Side-chain substitutions in a minibinder against a DUF1491 family protein

The site on this DUF1491 family protein from Rhodobacterales mixes several kinds of chemistry. An N-terminal loop presents aliphatic side chains beside backbone groups that need hydrogen-bond partners, and the adjoining helix runs from an aromatic ring to basic and polar residues. The 86-residue minibinder has to cover the greasy parts while accommodating the polar ones. All structures and binding effects described here are computed predictions rather than measurements.

Target sequence: MNVRITTEFWISAYRKRLQLLEIPAFVVKKGDDTAGSILIKLNRLDGNAELFHRTLNENFDREWTLFSAASETEIDNTITQQLKFDADLWVLEVEDKNGRHLLDDKSLNA

Starting binder sequence: SEEEKEELGEELDELAEEIDEELEETDDEEDREDYEFLKQFIEEFRRFMKADAPRQVRVLAAILKAMGGPRAEELLDIIEEYLDSQ

Here is the predicted structure of the unmutated complex.
């Protein structure tokens, strides 16, 4: 059985990393503290956004992957749709015109 | 060994007490948030040590190294002692 970092702890760690780089981040929707899934919205502040989620790779480890990239309005509609099916889902918004979401750091795949 | 885990647990208890003292003394909201986060770290580390999950402990160490500060360094030292024993 895999022991995992709780979702609440992951969220705290991610927000701290962004804070250290002075990248604004907001909890748009709080989900389940222990095992809730997470969507990360990257707002590039130009009318476009990207949505990231974790998927299983070929080794059955989780990794962050792009779920969708579109206008911010389209991304927000996608988030609304996902929330209809998963009440335990966390949604965070990260604002950075240079796209620094930090999800390419493998320690955050946890 | 269980003896090593007990010794590390005592070190974690002492560190948690020092953090609680810092929380009582600080007026800085950012420092308070950092200390509360360190307490979350300690609790996650206890869970992973109890479960014999060194892979997850290494993830904690990587996250902690970005933080800095004397209490974070103390916790990192305890974590590395655990990892060295594995």
């Amino acid at each position: 059985m895999n022991v995992r970092i709780t979702t609440e702890f992951w969220i705290s760690a991610y927000r701290k990393r962004l804070q250290l780089l002075e990248i604004p981040a907001f909890v748009v929707k709080k989900g389940d503290d222990t095992a809730g899934s997470i969507l990360i919205k990257l707002n590039r502040l130009d009318g476009n956004a990207e949505l990231f989620h974790r998927t299983l790779n070929e080794n059955f480890d989780r990794e962050w992957t792009l779920f969708s990239a579109a206008s911010e309005t389209e991304i927000d509609n996608t988030i609304t749709q996902q929330l209809k099916f998963d009440a335990d889902l966390w949604v965070l918004e990260v604002e950075d015109k240079n796209g620094r979401h930090l999800l390419d750091d493998k320690s955050l795949n946890a | 060994s269980e003896e090593e885990k007990e010794e590390l647990g005592e070190e974690l208890d002492e560190l948690a007490e020092e953090i609680d003292e810092e929380l009582e003394e600080t007026d800085d909201e950012e420092d308070r948030e950092d200390y509360e986060f360190l307490k979350q770290f300690i609790e996650e580390f206890r869970r992973f040590m109890k479960a014999d999950a060194p892979r997850q402990v290494r993830v904690l160490a990587a996250i902690l190294k970005a933080m800095g500060g004397p209490r974070a360094e103390e916790l990192l030292d305890i974590i590395e002692e655990y990892l060295d024993s594995q």

The binder meets the site with helices 2 and 3. Its F37, Q40, F41, E44 and L60 surround target F9, its R47, F48 and A51 face the target loop, and its D34 forms a salt bridge with target K16. Every substitution is in the binder, and each mutant is compared with the reference, the best design so far, which is initially the starting sequence.

F48E, in helix 2, scores below the reference. The phenylalanine rests against target V3, R4 and I5, whereas the mutant cannot be placed reliably on the target. A carboxylate is probably a poor match for the two aliphatic side chains, even with an arginine nearby.

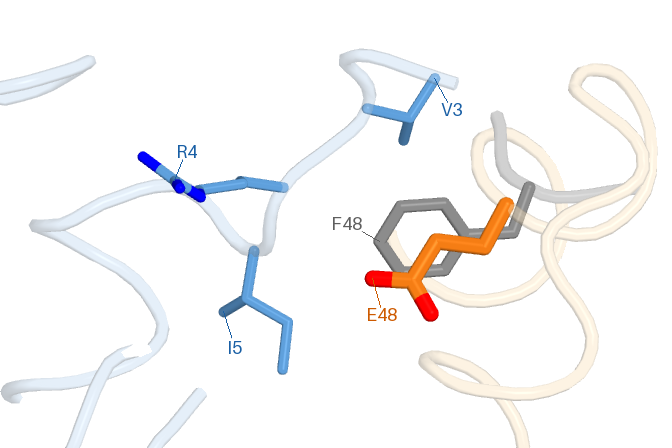
F48E beside target V3, R4 and I5, with the old side chain in gray, the new one in orange and target residues in blue. Throughout, dashed lines are the polar contacts of just the one model drawn; some don't hold up in repeat predictions, and the text doesn't count them.

F48W ranks far lower. Tryptophan preserves aromatic character, yet the modelled binding arrangement again becomes uncertain. The larger ring may not fit where phenylalanine meets target V3, R4 and I5.

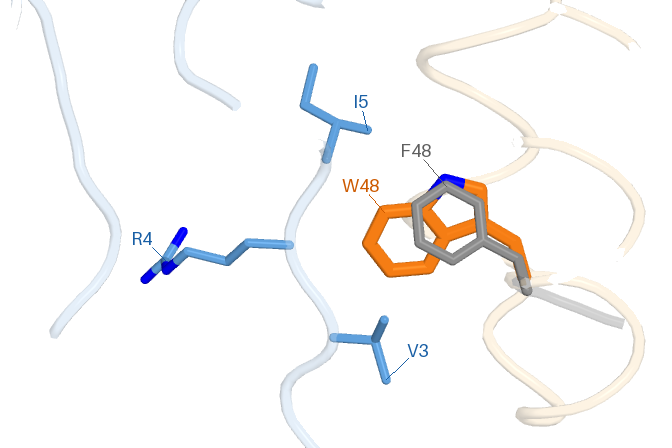
F48W with target V3, R4 and I5.

For R47Y, the predicted effect is strongly negative. This helix 2 arginine donates a hydrogen bond to the backbone of target R4, and with tyrosine no dependable complex emerges. A rigid phenol presumably cannot reproduce the reach and geometry of the flexible arginine.

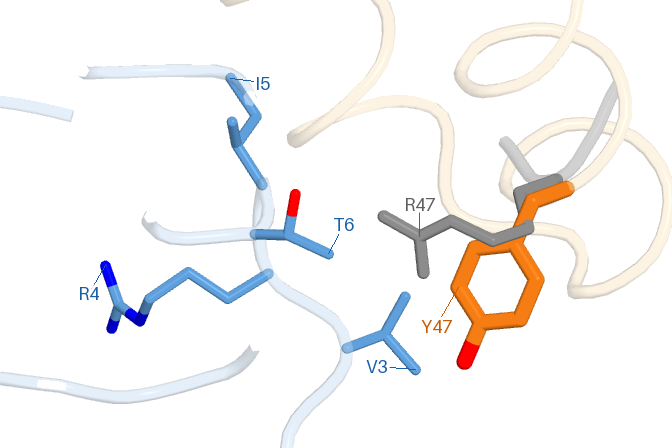
R47Y with target V3, R4, I5 and T6.

F48L comes out ahead in the prediction and becomes the reference. Leucine only grazes target V3, R4 and I5, but binder Q56 now lies against target R4 and hydrogen-bonds to the I5 backbone, while binder E33 bonds to target Q19. Binder Q40 and E44 lose their hydrogen bonds to target S12 and T6, and binder I63 leaves target A13. A smaller hydrophobe may let the loop settle differently against the binder.

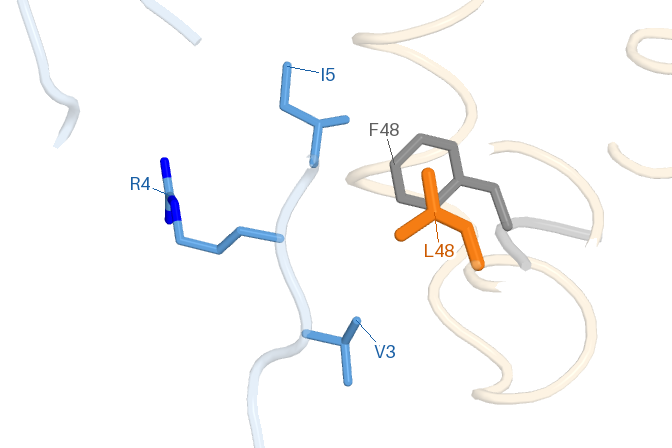
F48L with target V3, R4 and I5.

With E30Q, predicted binding is essentially unchanged. The helix 2 glutamate has no persistent partner on the target, and glutamine adds a hydrogen bond to target Q19. Such a peripheral bond may be worth little more than the bonds to water it replaces. E30 stays.

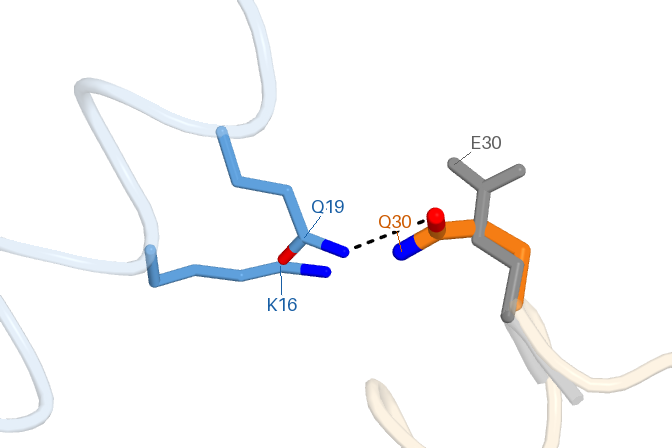
E30Q with target K16 and Q19.

F37D ranks lower. In helix 2, the ring covers target S12, A13 and K16, and aspartate exchanges that coverage for a salt bridge with K16. Binder Q40 also regains its bond to target S12. The nonpolar surface appears more valuable than a second acid for a lysine already paired with binder D34.

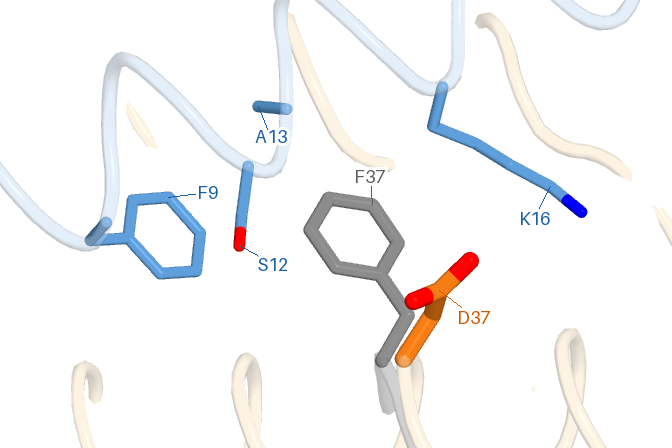
F37D with target F9, S12, A13 and K16.

G69M scores above the reference and is carried forward. Neither glycine nor methionine at this loop position touches the target consistently. Elsewhere, binder M67 comes to rest on target K16 and the bond from binder Q40 to target S12 returns. The benefit may be indirect, perhaps through a less flexible loop.

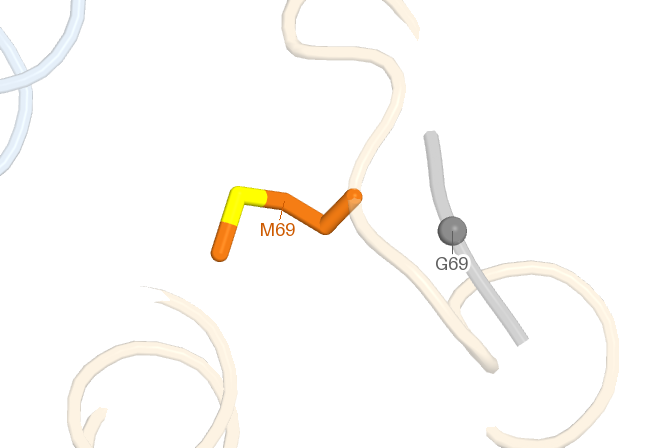
G69M, with no target residue close enough to be drawn.

The predicted effect of K50E is neutral, so K50 is retained. Neither side chain at this helix 2 position makes a lasting target contact, which likely explains why a charge reversal is tolerated.

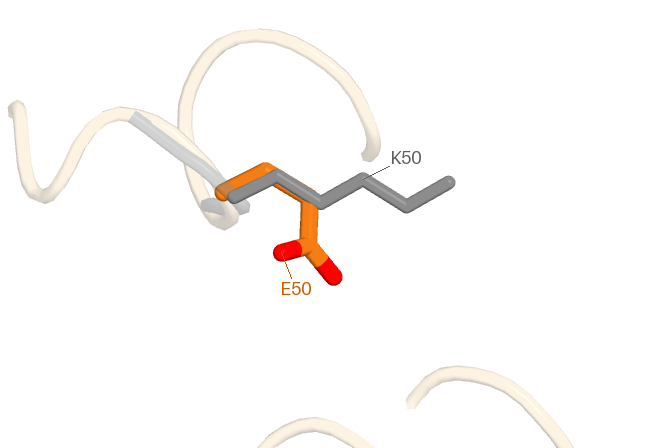
K50E, with no target residue near enough to show.

A62Y comes out behind in the prediction. Like alanine, tyrosine at this helix 3 position only brushes target S107, and the hydrogen bonds from binder E33 to target Q19 and binder Q40 to target S12 disappear. The added bulk may shift the binder without supplying useful contact.

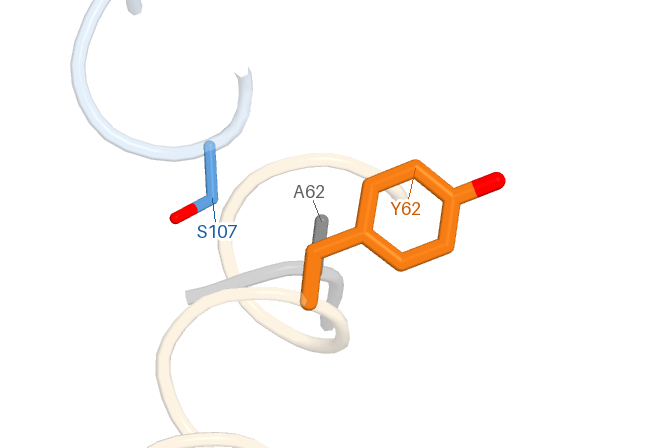
A62Y with target S107.

Predicted binding is improved by V59L, which joins the reference. Valine in helix 3 contacts target I5 and A110, while leucine keeps only A110. However, binder E44 recovers its hydrogen bond to target T6, and binder M69 reaches target K16. The gain seems to come from how the whole interface sits, since the local contacts do not explain it.

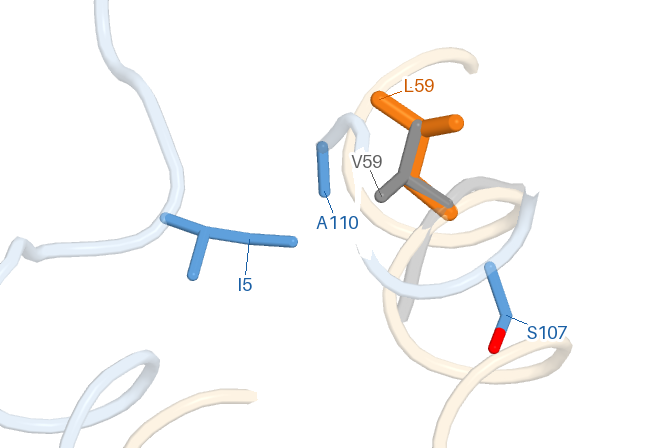
V59L with target I5, S107 and A110.

Q56D scores far below the reference. Aspartate at this helix 3 position still lies against target R4 but lacks the glutamine's hydrogen bond to the I5 backbone. The bonds from binder Q40 and E44 to target S12 and T6 also go, along with a backbone hydrogen bond linking binder I63 to target R17. The shorter side chain probably cannot reach the loop backbone.

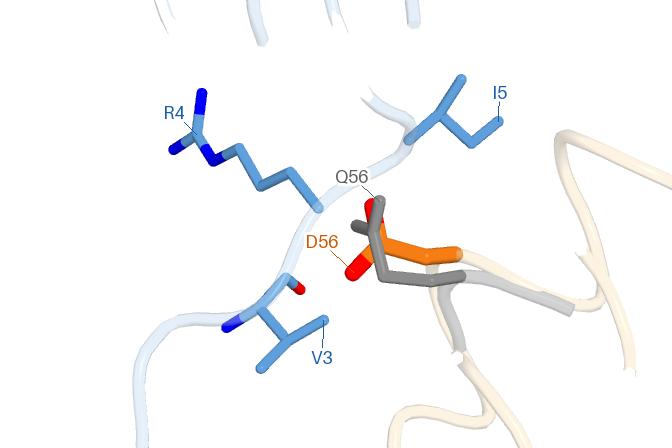
Q56D with target V3, R4 and I5.

With E44A, predicted binding is reduced. The helix 2 glutamate hydrogen-bonds to both the backbone and side chain of target T6 and leans on target F9; alanine keeps only the F9 contact. Binder L48 gains contact with target V3, but binder Q40 loses its bond to target S12, and binder I63 and M69 lose their links to target R17 and K16. The bonds to T6 appear to help hold the interface in register.

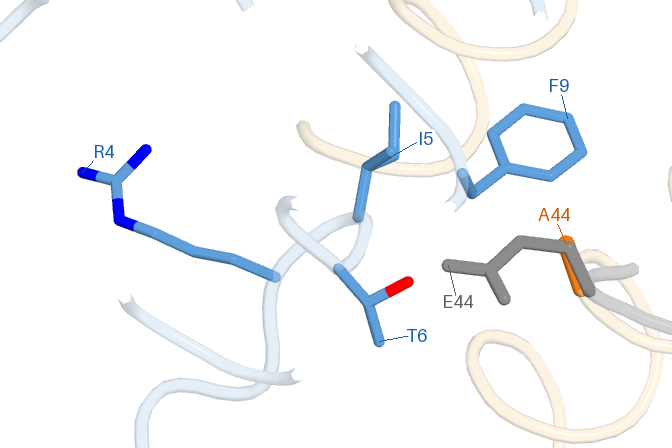
E44A with target R4, I5, T6 and F9.

E44F ranks far lower. The ring spreads over target I5, T6 and F9, and binder L48 and A62 gain contact with target V3 and S107. Yet the hydrogen bonds to T6 are gone, as are those from binder Q40, R47 and Q56 to target S12, R4 and I5. Nonpolar contact apparently cannot replace this polar network, and the ring's bulk may disrupt it further.

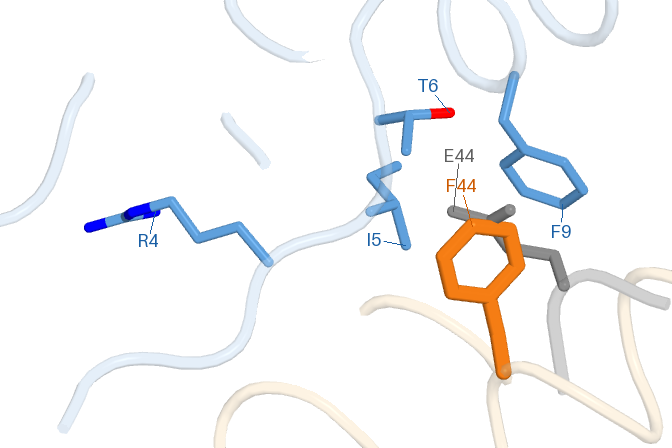
E44F with target R4, I5, T6 and F9.

The predicted effect of E33S is positive, and the reference takes it on. By this stage the helix 2 glutamate only skims target K16 and Q19, whereas serine hydrogen-bonds to both. A short hydroxyl side chain seems better placed here than a long, mobile acid, despite giving up charge attraction to the lysine.

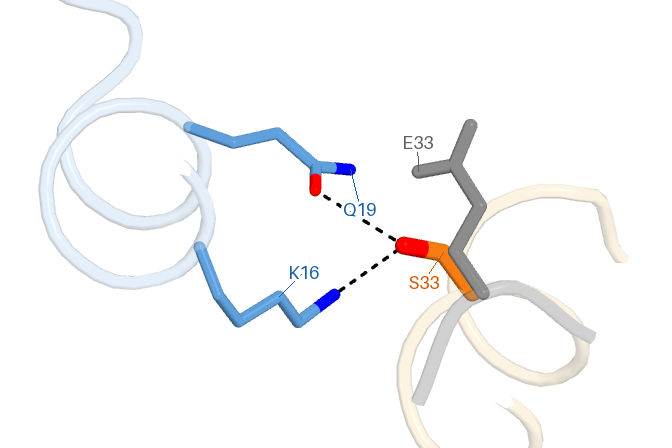
E33S with target K16 and Q19.

L48M scores below the reference. Methionine makes fuller contact with target V3 and R4 than leucine does, so the contacts alone do not account for the decline. Taken with the other variants, this suggests that position 48 prefers a compact, branched hydrophobe.

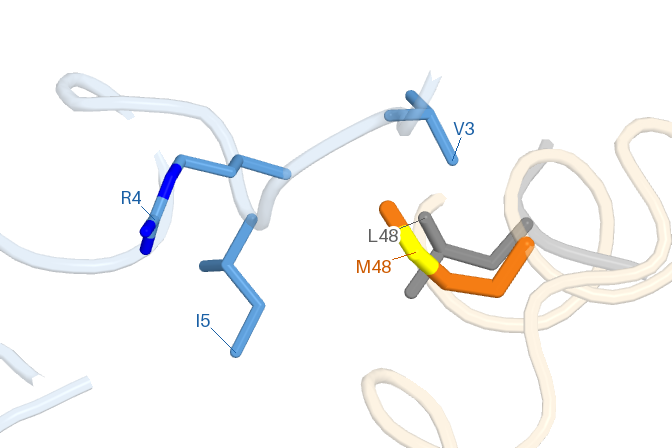
L48M with target V3, R4 and I5.

Q56E ranks about level with the reference, and Q56 stays. Glutamate preserves both the contact with target R4 and the hydrogen bond to the I5 backbone. Because it shares aspartate's charge and glutamine's length, reach looks like the deciding property at this position.

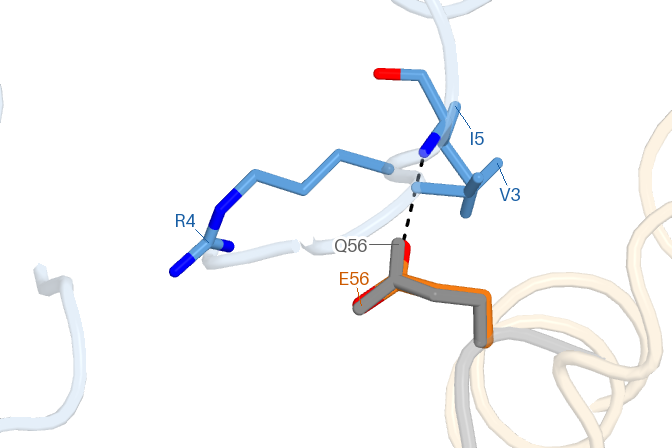
Q56E with target V3, R4 and I5.

E30D leaves predicted binding about the same and is not adopted. Glutamate makes glancing contact with target K16, and aspartate with K16 and Q19, while binder S33 loses its bond to Q19. As with E30Q, a change in hydrogen bonding to this peripheral glutamine seems to matter little.

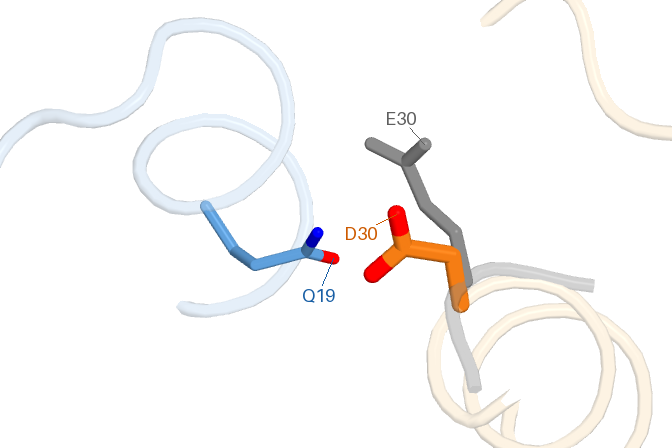
E30D with target Q19.

The best design overall is E33S/F48L/V59L/G69M. It ranks far higher than the starting binder, and its interface is predicted with confidence.

Final binder sequence: SEEEKEELGEELDELAEEIDEELEETDDEEDRSDYEFLKQFIEEFRRLMKADAPRQVRLLAAILKAMGMPRAEELLDIIEEYLDSQ

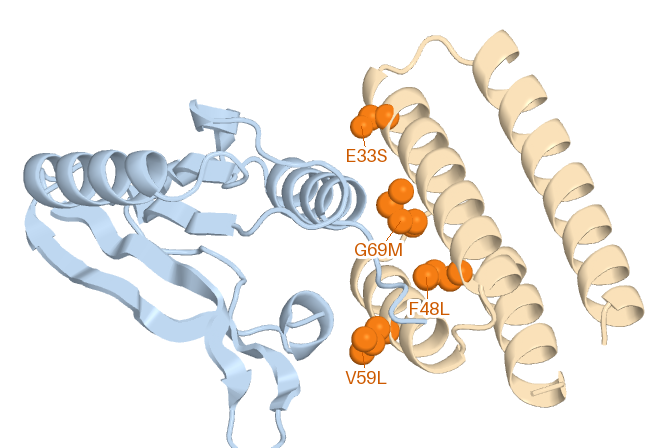
The final complex, with the target in pale blue, the binder in pale orange and the side chains that differ from the start as orange spheres.

Against the target's N-terminal loop, the predictions favor polar side chains long enough to reach its backbone: binder R47 for target R4, glutamine or glutamate at 56 for target I5, and E44 for target T6. Beside them, binder position 48 does best with leucine.

Along the target helix, the favored design keeps the F37 ring over target F9, S12, A13 and K16. Binder Q40, F41 and L60 complete the cover of F9, although they were not varied. Target K16 is met by an acid at binder 34, a serine at 33 and methionines at 67 and 69. Leucine is preferred to valine at binder 59, next to target A110, and binder R55 pairs with target D61 in the final model. Binder positions 30 and 50 tolerate the polar changes tried.

The predictions argue against aromatic rings at binder positions 44, 47, 48 and 62, acids at 37 and 48, and shortened side chains at 44 and 56. They favor preserving the hydrogen bonds to the target loop and the nonpolar cover of the target helix over adding contacts for their own sake.